The target was a helix-turn-helix domain-containing protein from Burkholderiaceae.

Target sequence: MNAQTIIAELLRRGLTQKEIERRCGVDQSTVSAIHTGRRGKRVSYEVVMKLQRLLDQVMAESPAASDDAQPPTGGDVNGSKMMKMVA

Starting minibinder: SLEALLEQAAIEAAKYKVRSKQFDIMEDYVKKLVKDKEIKDDILFEVYEFIMNEFNSPTFKSKKEVREFGEKMKEKIKEYVEKLVEKYKKQQ

A model of the two together, with the target as the first chain:
Amino acid sequence: MNAQTIIAELLRRGLTQKEIERRCGVDQSTVSAIHTGRRGKRVSYEVVMKLQRLLDQVMAESPAASDDAQPPTGGDVNGSKMMKMVA
Amino acid sequence: SLEALLEQAAIEAAKYKVRSKQFDIMEDYVKKLVKDKEIKDDILFEVYEFIMNEFNSPTFKSKKEVREFGEKMKEKIKEYVEKLVEKYKKQQ
């Protein structure tokens, strides 16, 4: 998996670029350059592994096994774009 | 059921934790065998891809299966690292 894909997944799961820097030590400017495709040089193993270890931690804390099945706590309200989709 | 969904989530969490340990094992072993930074970086990338592919292939039905897979992977990683080290030494 390449660094750009890892960063995209971290952002999709709700982390900000600043939180990525804080948690794994990759500078926010480096995260931004990789994410936008503006980094001209090859991403080192060290950077890829820092990002991968963070992604593994995030996935272990909140696996994506139940994207469609979170019971409402106070009512029958469904998100409009996801309410009718059966598994 | 909710119980089945929670069990699958626990299996997935175990998978990511066990895979992360394989990165540690790989790094420790490669660092022992390879001092050249560029060769080391290349070998680490190849073994990283190997680990990722191996953990994407199986469907795990329990946390025990994940742990057993991880134990088997330890030997596979060491053997693969040794193979790559030999390959790169012959290119000198």
């Amino acid at each position: 998996m390449n660094a750009q894909t890892i960063i995209a997944e971290l952002l999709r799961r709700g982390l900000t670029q600043k939180e990525i820097e804080r948690r794994c030590g990759v500078d926010q400017s480096t995260v931004s350059a990789i994410h936008t495709g503006r980094r001209g040089k090859r991403v080192s193993y060290e950077v890829v592994m820092k990002l991968q270890r963070l992604l593994d931690q995030v996935m272990a804390e909140s696996p994506a096994a139940s994207d469609d099945a979170q019971p409402p706590t106070g009512g029958d309200v469904n998100g409009s774009k996801m309410m009718k989709m059966v598994a | 059921s909710l119980e089945a969904l929670l069990e699958q989530a626990a299996i997935e969490a175990a998978k990511y934790k066990v895979r992360s340990k394989q990165f540690d094992i790989m790094e420790d072993y490669v660092k022992k065998l390879v001092k050249d930074k560029e060769i080391k970086d290349d070998i680490l990338f190849e073994v990283y891809e190997f680990i990722m592919n191996e953990f994407n292939s199986p469907t795990f039905k329990s946390k025990k299966e994940v742990r057993e897979f991880g134990e088997k992977m330890k030997e596979k990683i060491k053997e693969y690292v040794e193979k790559l080290v030999e390959k790169y030494k012959k290119q000198q």

All structures and effects on binding were predicted by computer, not measured.

The first step made F23->G and E49->R in the starting binder. F23, on its first helix, had packed against target M49 and Q52, while E49, on its second, had hydrogen-bonded to the backbone of target M1. The predicted effect was strongly negative, and the variant could not be placed reliably. Losing the ring probably emptied a hydrophobic contact, though the charge reversal may also have contributed.

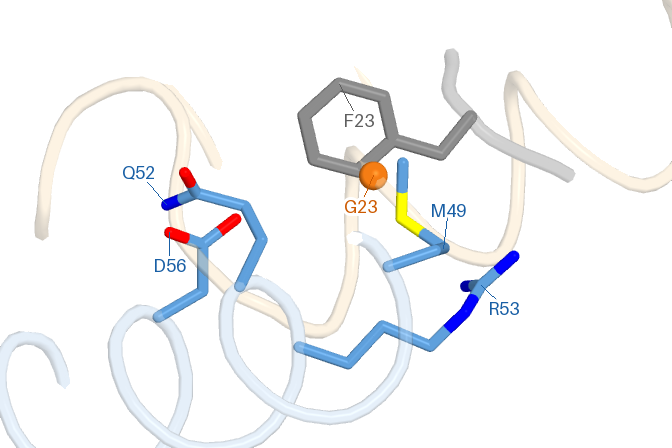
F23->G overlaid on the earlier pose near target M49, Q52, R53 and D56, with the old side chain gray, the new residue orange and target residues blue. Throughout, dashed lines are the polar contacts of just the one model drawn; only those that persist from model to model count as bonds in the text.

Step two put R19->Y and F23->Y into the first helix, where R19 had formed a salt bridge with target D56 and F23 had rested on target M49 and Q52. The modelled interaction became much weaker. No trustworthy pose emerged, but tyrosine could not have kept the salt bridge, and a hydroxyl at binder position 23 may have been hard to bury.

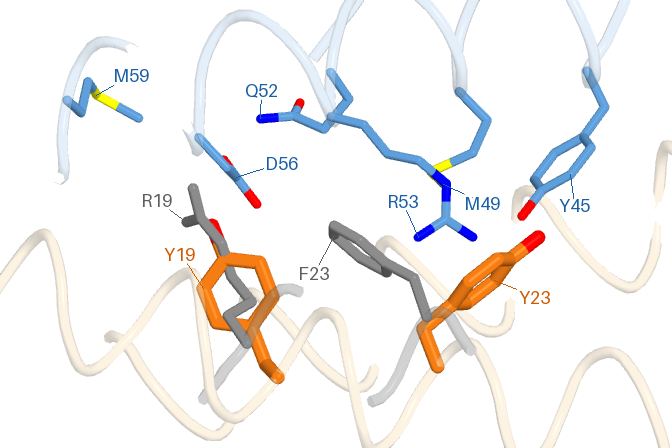
R19->Y and F23->Y overlaid on the earlier pose, beside target M49, Q52 and D56.

Next came E12->W and Y16->H on the same helix. E12 had only grazed target P63, whereas Y16 had lain against target M59 and A60. Predicted affinity was far lower, and the binder's position became uncertain. The smaller, more polar histidine may have covered that nonpolar patch poorly, or tryptophan may have crowded its edge.

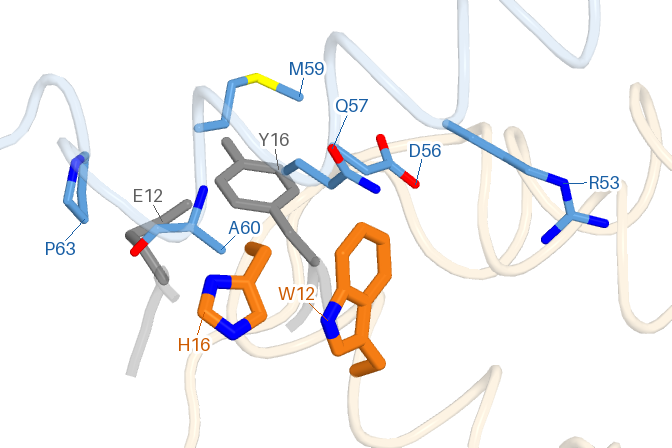
E12->W and Y16->H superimposed on the earlier pose near target M59, A60 and P63.

Step four paired E27->I in the first helix with L44->I in the second. Both old residues had packed against target Y45, and E27 had also hydrogen-bonded to it and formed a salt bridge with target R53. The predicted effect was sharply negative, leaving no dependable pose. Isoleucine could not replace those polar bonds, and branching close to the backbone may have suited either helical site poorly.

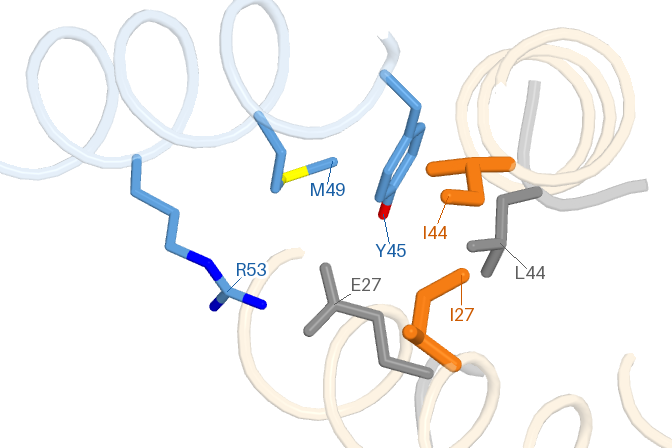
E27->I and L44->I overlaid on the earlier pose, facing target Y45, M49 and R53.

In step five, A13->W replaced a first-helix residue touching target A60, and M52->L a second-helix residue touching target Q52. The modelled interaction weakened greatly, so the starting design remained the baseline. Without a reliable pose the cause was unclear, although tryptophan may have been too bulky where two alanines had met.

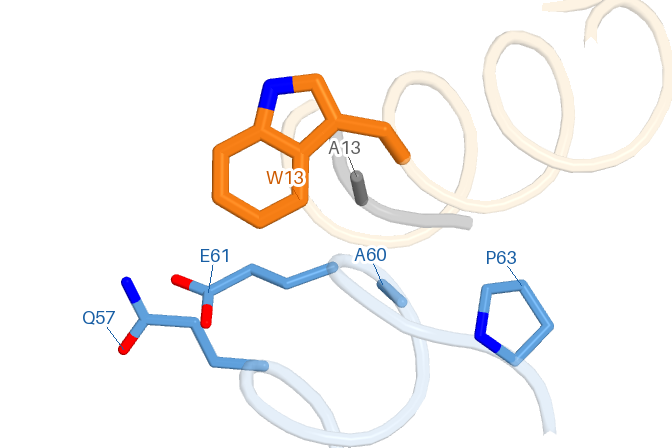
A13->W beside target Q57, A60, E61 and P63.

Step six introduced A9->R and K15->Y along the first helix. A9 had sat against target P63, and K15 had lacked a consistent partner. Predicted affinity was higher, and both mutations entered the baseline. In a shifted pose, R9 lay on target A65 and Y15 on target S80, while binder Y48 lost its hydrogen bond to the backbone of target M1. Reaching further into the target's C-terminal region may have helped, but neither mutation could be credited alone.

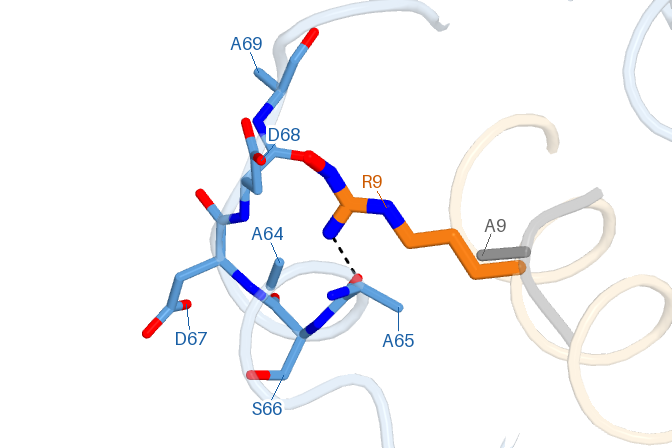
A9->R near target A64, A65, S66 and D67, with the old binder overlaid on the new pose.

Step seven applied Y15->E and F23->L to this baseline, in which Y15 met target S80 and F23 spanned target M49, Q52 and R53. The modelled interaction was much weaker. E15 found no lasting partner, L23 kept only target M49, and binder R9, Y16 and M26 lost contacts as the pose moved. Removing either ring could have been responsible.

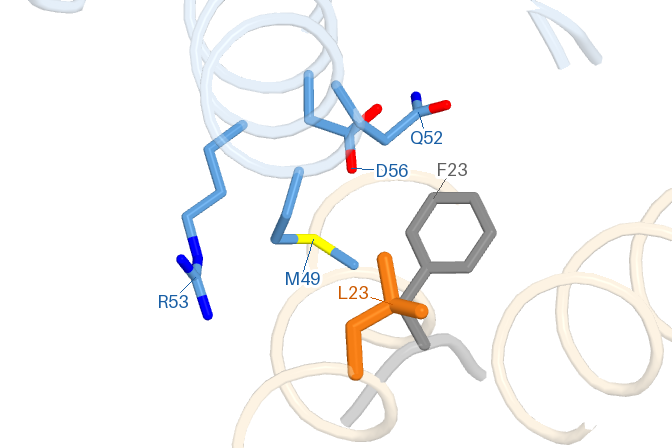
F23->L opposite target M49, Q52, R53 and D56.

A13->F and E27->G followed in the first helix. A13 had touched target A60, while E27 had engaged target Y45 and R53. Predicted affinity came out far lower. F13 still met target A60, but G27 made no stable contact, and binder R9, K17 and M26 lost their packing. Glycine removed the polar bonds and may have loosened the helix, while the larger F13 may have displaced the binder.

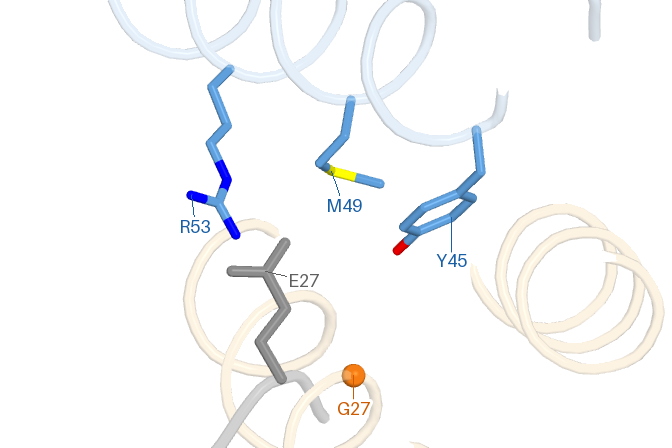
E27->G near target Y45, M49 and R53.

Step nine combined Y15->E with M26->F, changing first-helix residues that had rested on target S80 and Y45, respectively. The predicted effect was strongly negative. Neither replacement held a contact, and binder R9 slid from target A65 to P63. Y15->E had now featured in two large losses, suggesting that glutamate was a poor substitute for the ring, although it was never tested alone.

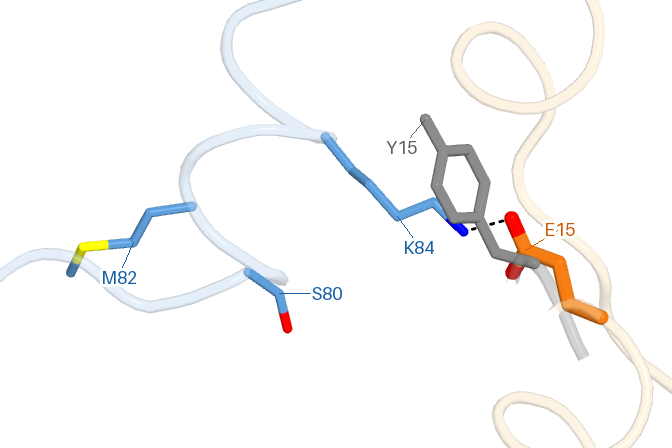
Y15->E beside target S80, M82 and K84.

Step ten made Q8->K and M26->Y in the first helix. Q8 had brushed target M85, and M26 had leaned on target Y45. The modelled interaction got weaker. Neither new residue engaged the target steadily, and the backbone of target M1 gained a hydrogen bond with binder Y48 while losing that with binder E49. Both aromatic replacements of M26 had lost its contact, so flexible methionine perhaps fitted there more easily than a rigid ring.

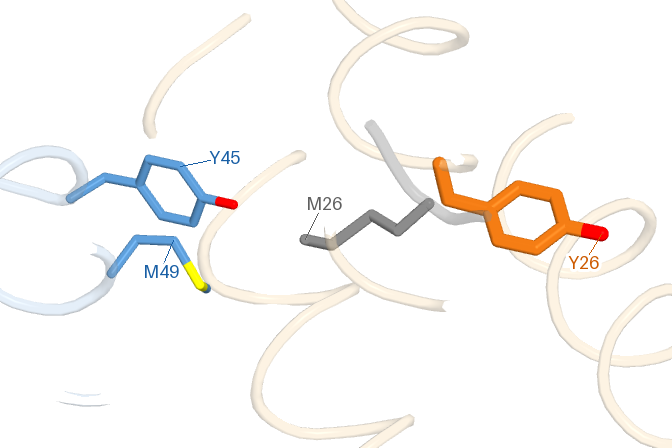
M26->Y near target Y45 and M49.

In step eleven, F23->L was paired with the loop mutation P58->A. F23 had covered target M49, Q52 and R53, while P58 had skimmed target K81 and M82. Predicted affinity was about unchanged, and the baseline stayed. L23 retained target M49, binder Y15 gained target M83, and binder R9 and M26 lost contacts. Leucine apparently supplied enough hydrophobic surface, which pointed toward Y15->E as the likelier problem in step seven.

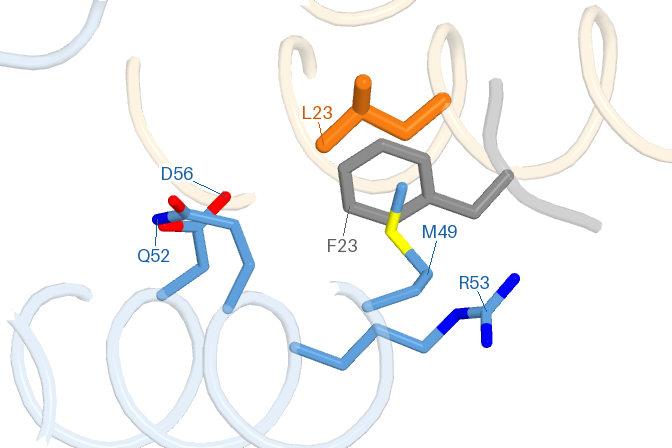
F23->L with target M49, Q52, R53 and D56.

Step twelve tried R9->L and I11->E early in the first helix. R9 had lain against target A65, and I11 had no regular partner. The predicted effect was essentially neutral, and neither mutation was kept. L9 settled on target P63, E11 stayed out of contact, and binder Y48 regained its hydrogen bond to target M1. A positive charge at binder position 9 therefore seemed dispensable.

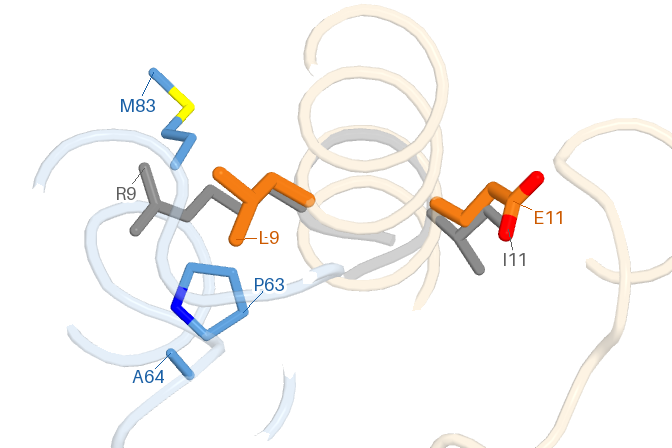
R9->L and I11->E near target P63, A64 and M83, with the old binder superimposed on the new pose.

Step thirteen brought S20->Q to the first helix and D41->K to the second. Both old residues had made only glancing contact, S20 with target R53 and D56, and D41 with target Y45. The modelled interaction became far weaker. Q20 hydrogen-bonded to the backbone of target R53, but the pose moved, separating binder Y16 from target A60 and breaking the bond between binder E49 and target M1. Glutamine may have needed too much room, or lysine may have been unwelcome near target R42.

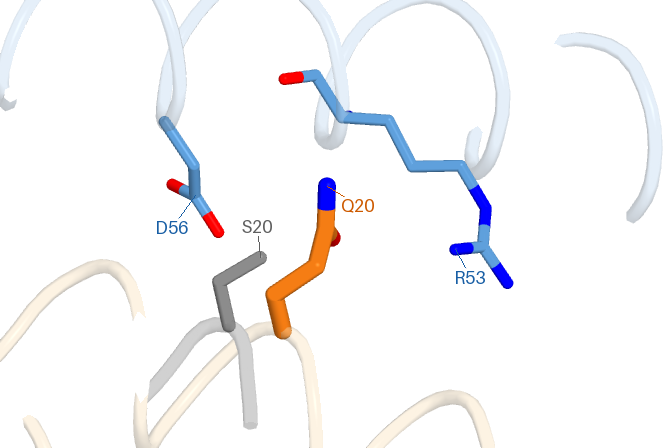
S20->Q facing target R53 and D56.

Step fourteen combined R9->A with F45->H. R9 had touched target A65, while F45, on the second helix, had packed against target S44, Y45 and V48. Predicted affinity was much lower. H45 hydrogen-bonded to the backbone of target V43 and Y45, and binder D41 gained a salt bridge with target R42. However, binder Y16 lost target D56 and A60, and binder F23 lost target Q52. The new polar bonds may have come at the expense of more valuable packing along the first helix.

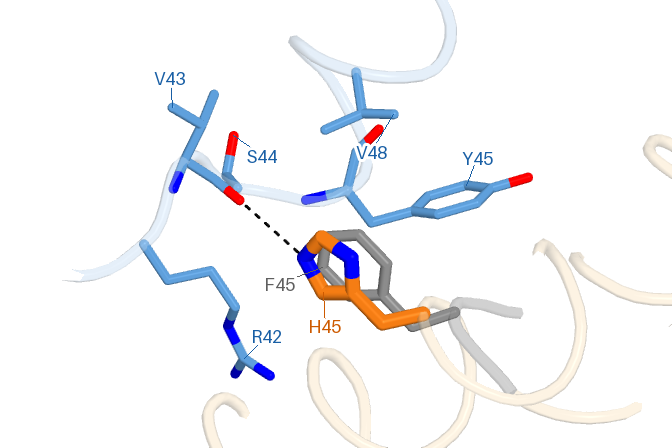
F45->H among target R42, V43, S44, Y45 and V48.

Step fifteen made S20->A and F45->K. S20 had lightly touched target R53 and D56, and F45 had covered target S44, Y45 and V48. The predicted effect was positive, and this variant became the baseline. A20 grazed target R53, D56 and Q57, and K45 packed only against target Y45. As the pose shifted, binder R19 and D24 added packing against their salt-bridge partners, target D56 and R53, although binder R9, K17 and M26 lost contacts and binder E27 approached the like-charged target E46. Small, helix-favoring alanine may have let the helices settle together, with flexible lysine accommodating the move, but their contributions were not separated.

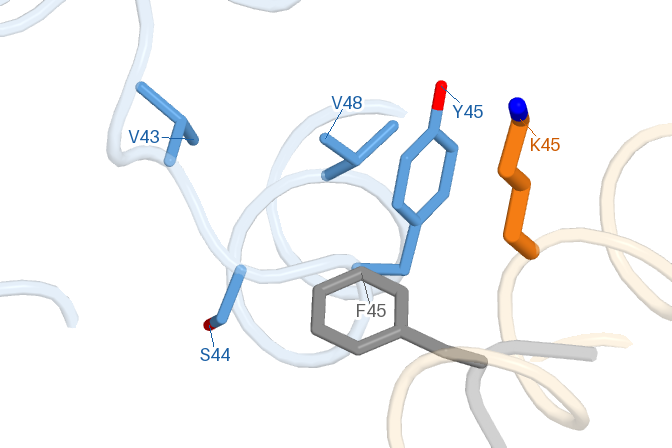
F45->K beside target V43, S44, Y45 and V48.

L5->E and E12->T came next, near the start of the first helix. L5 had made no consistent contact, and E12 had just reached target P63 and S66. The modelled interaction was about as strong as before, so the baseline stood. E5 remained unengaged and T12 only brushed target P71, suggesting that both positions were peripheral.

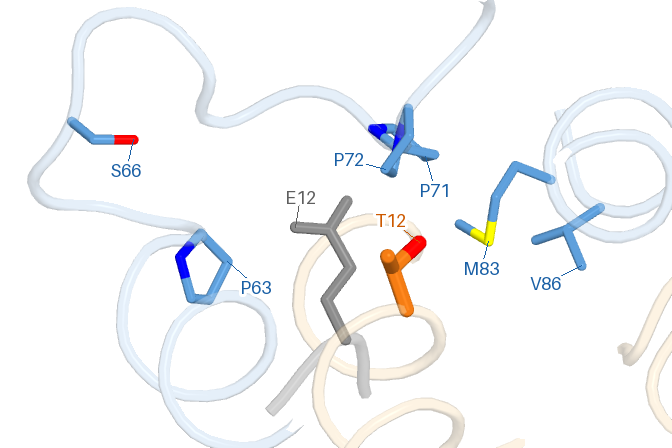
E12->T near target P63, S66, P71 and P72.

Step seventeen joined E27->Y with K63->E on the third helix. E27 had by then formed salt bridges with target K50 and R53 while lying near target E46, and K63 had no steady partner. Predicted affinity hardly moved, and the pair was not carried forward. Y27 hydrogen-bonded to target E46 and packed against it and target M49. Binder M26 also met target M49, binder K31 lost its salt bridge with target E46, and E63 stayed unengaged. New packing and reduced repulsion plausibly offset the lost charge pairs.

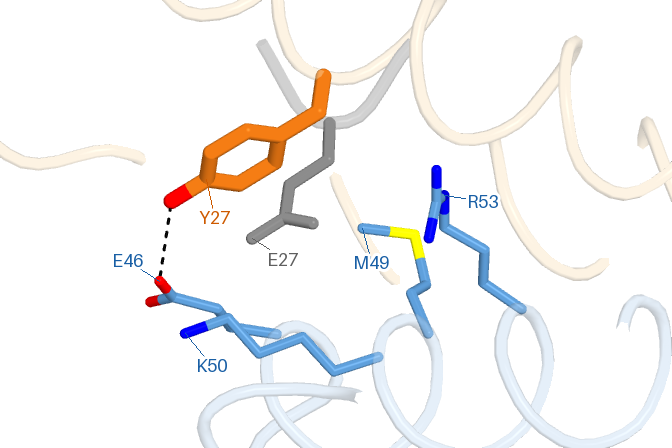
E27->Y facing target E46, M49, K50 and R53.

Step eighteen placed N56->A and S57->A in a binder loop, where neither residue had held a target contact. The predicted effect was negligible, and the baseline was retained. A56 grazed target G79, A57 remained free, and binder R19 lost its packing against target D56. These loop side chains probably contributed little to the interface.

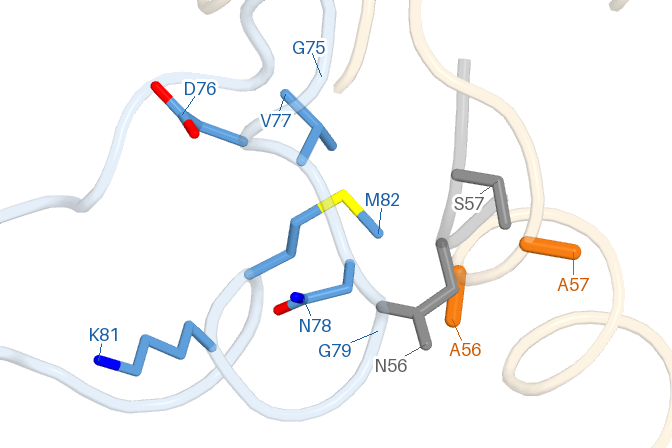
N56->A and S57->A near target N78, G79, K81 and M82.

The best design was the baseline from step fifteen, carrying A9->R, K15->Y, S20->A and F45->K. Its predicted affinity was far higher than that of the starting binder, and its interface was modelled with confidence.

Final minibinder: SLEALLEQRAIEAAYYKVRAKQFDIMEDYVKKLVKDKEIKDDILKEVYEFIMNEFNSPTFKSKKEVREFGEKMKEKIKEYVEKLVEKYKKQQ

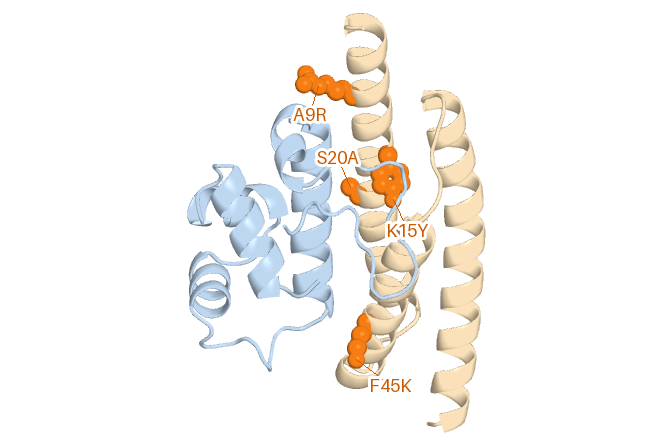
The final complex, with the target pale blue, the binder pale orange and side chains that differ from the start shown as orange spheres.

Overall, the predictions favored a binder that covered the target's helical surface from Y45 to A60 with nonpolar packing flanked by matched charges. On the binder's first helix, that meant a small A13 against target A60, an aromatic Y16 over target D56, M59 and A60, and a hydrophobic residue at position 23 on target M49, either phenylalanine or apparently leucine. Binder R19, D24 and K31 paired with target D56, R53 and E46, respectively. Binder position 27 accepted glutamate or tyrosine, both able to reach the target and make polar bonds.

On the second helix, binder D41 and L44 met target Y45, binder Y48 spread its ring across target Y45, V48, M49 and Q52, and binder M52 rested on target Q52. The predictions also favored alanine at binder position 20 together with lysine at 45, and arginine at 9 together with tyrosine at 15, although the final contacts did not explain the latter pair.

They disfavored variants with glycine at binder position 23 or 27, large rings at 13 or 26, glutamate at 15, or histidine at 16. The same held for tyrosines at 19 and 23 together, isoleucines at 27 and 44 together, and new hydrogen bonds gained while binder Y16 lost its packing. Because every step changed two residues, these preferences were firmer for the pairs than for any single mutation.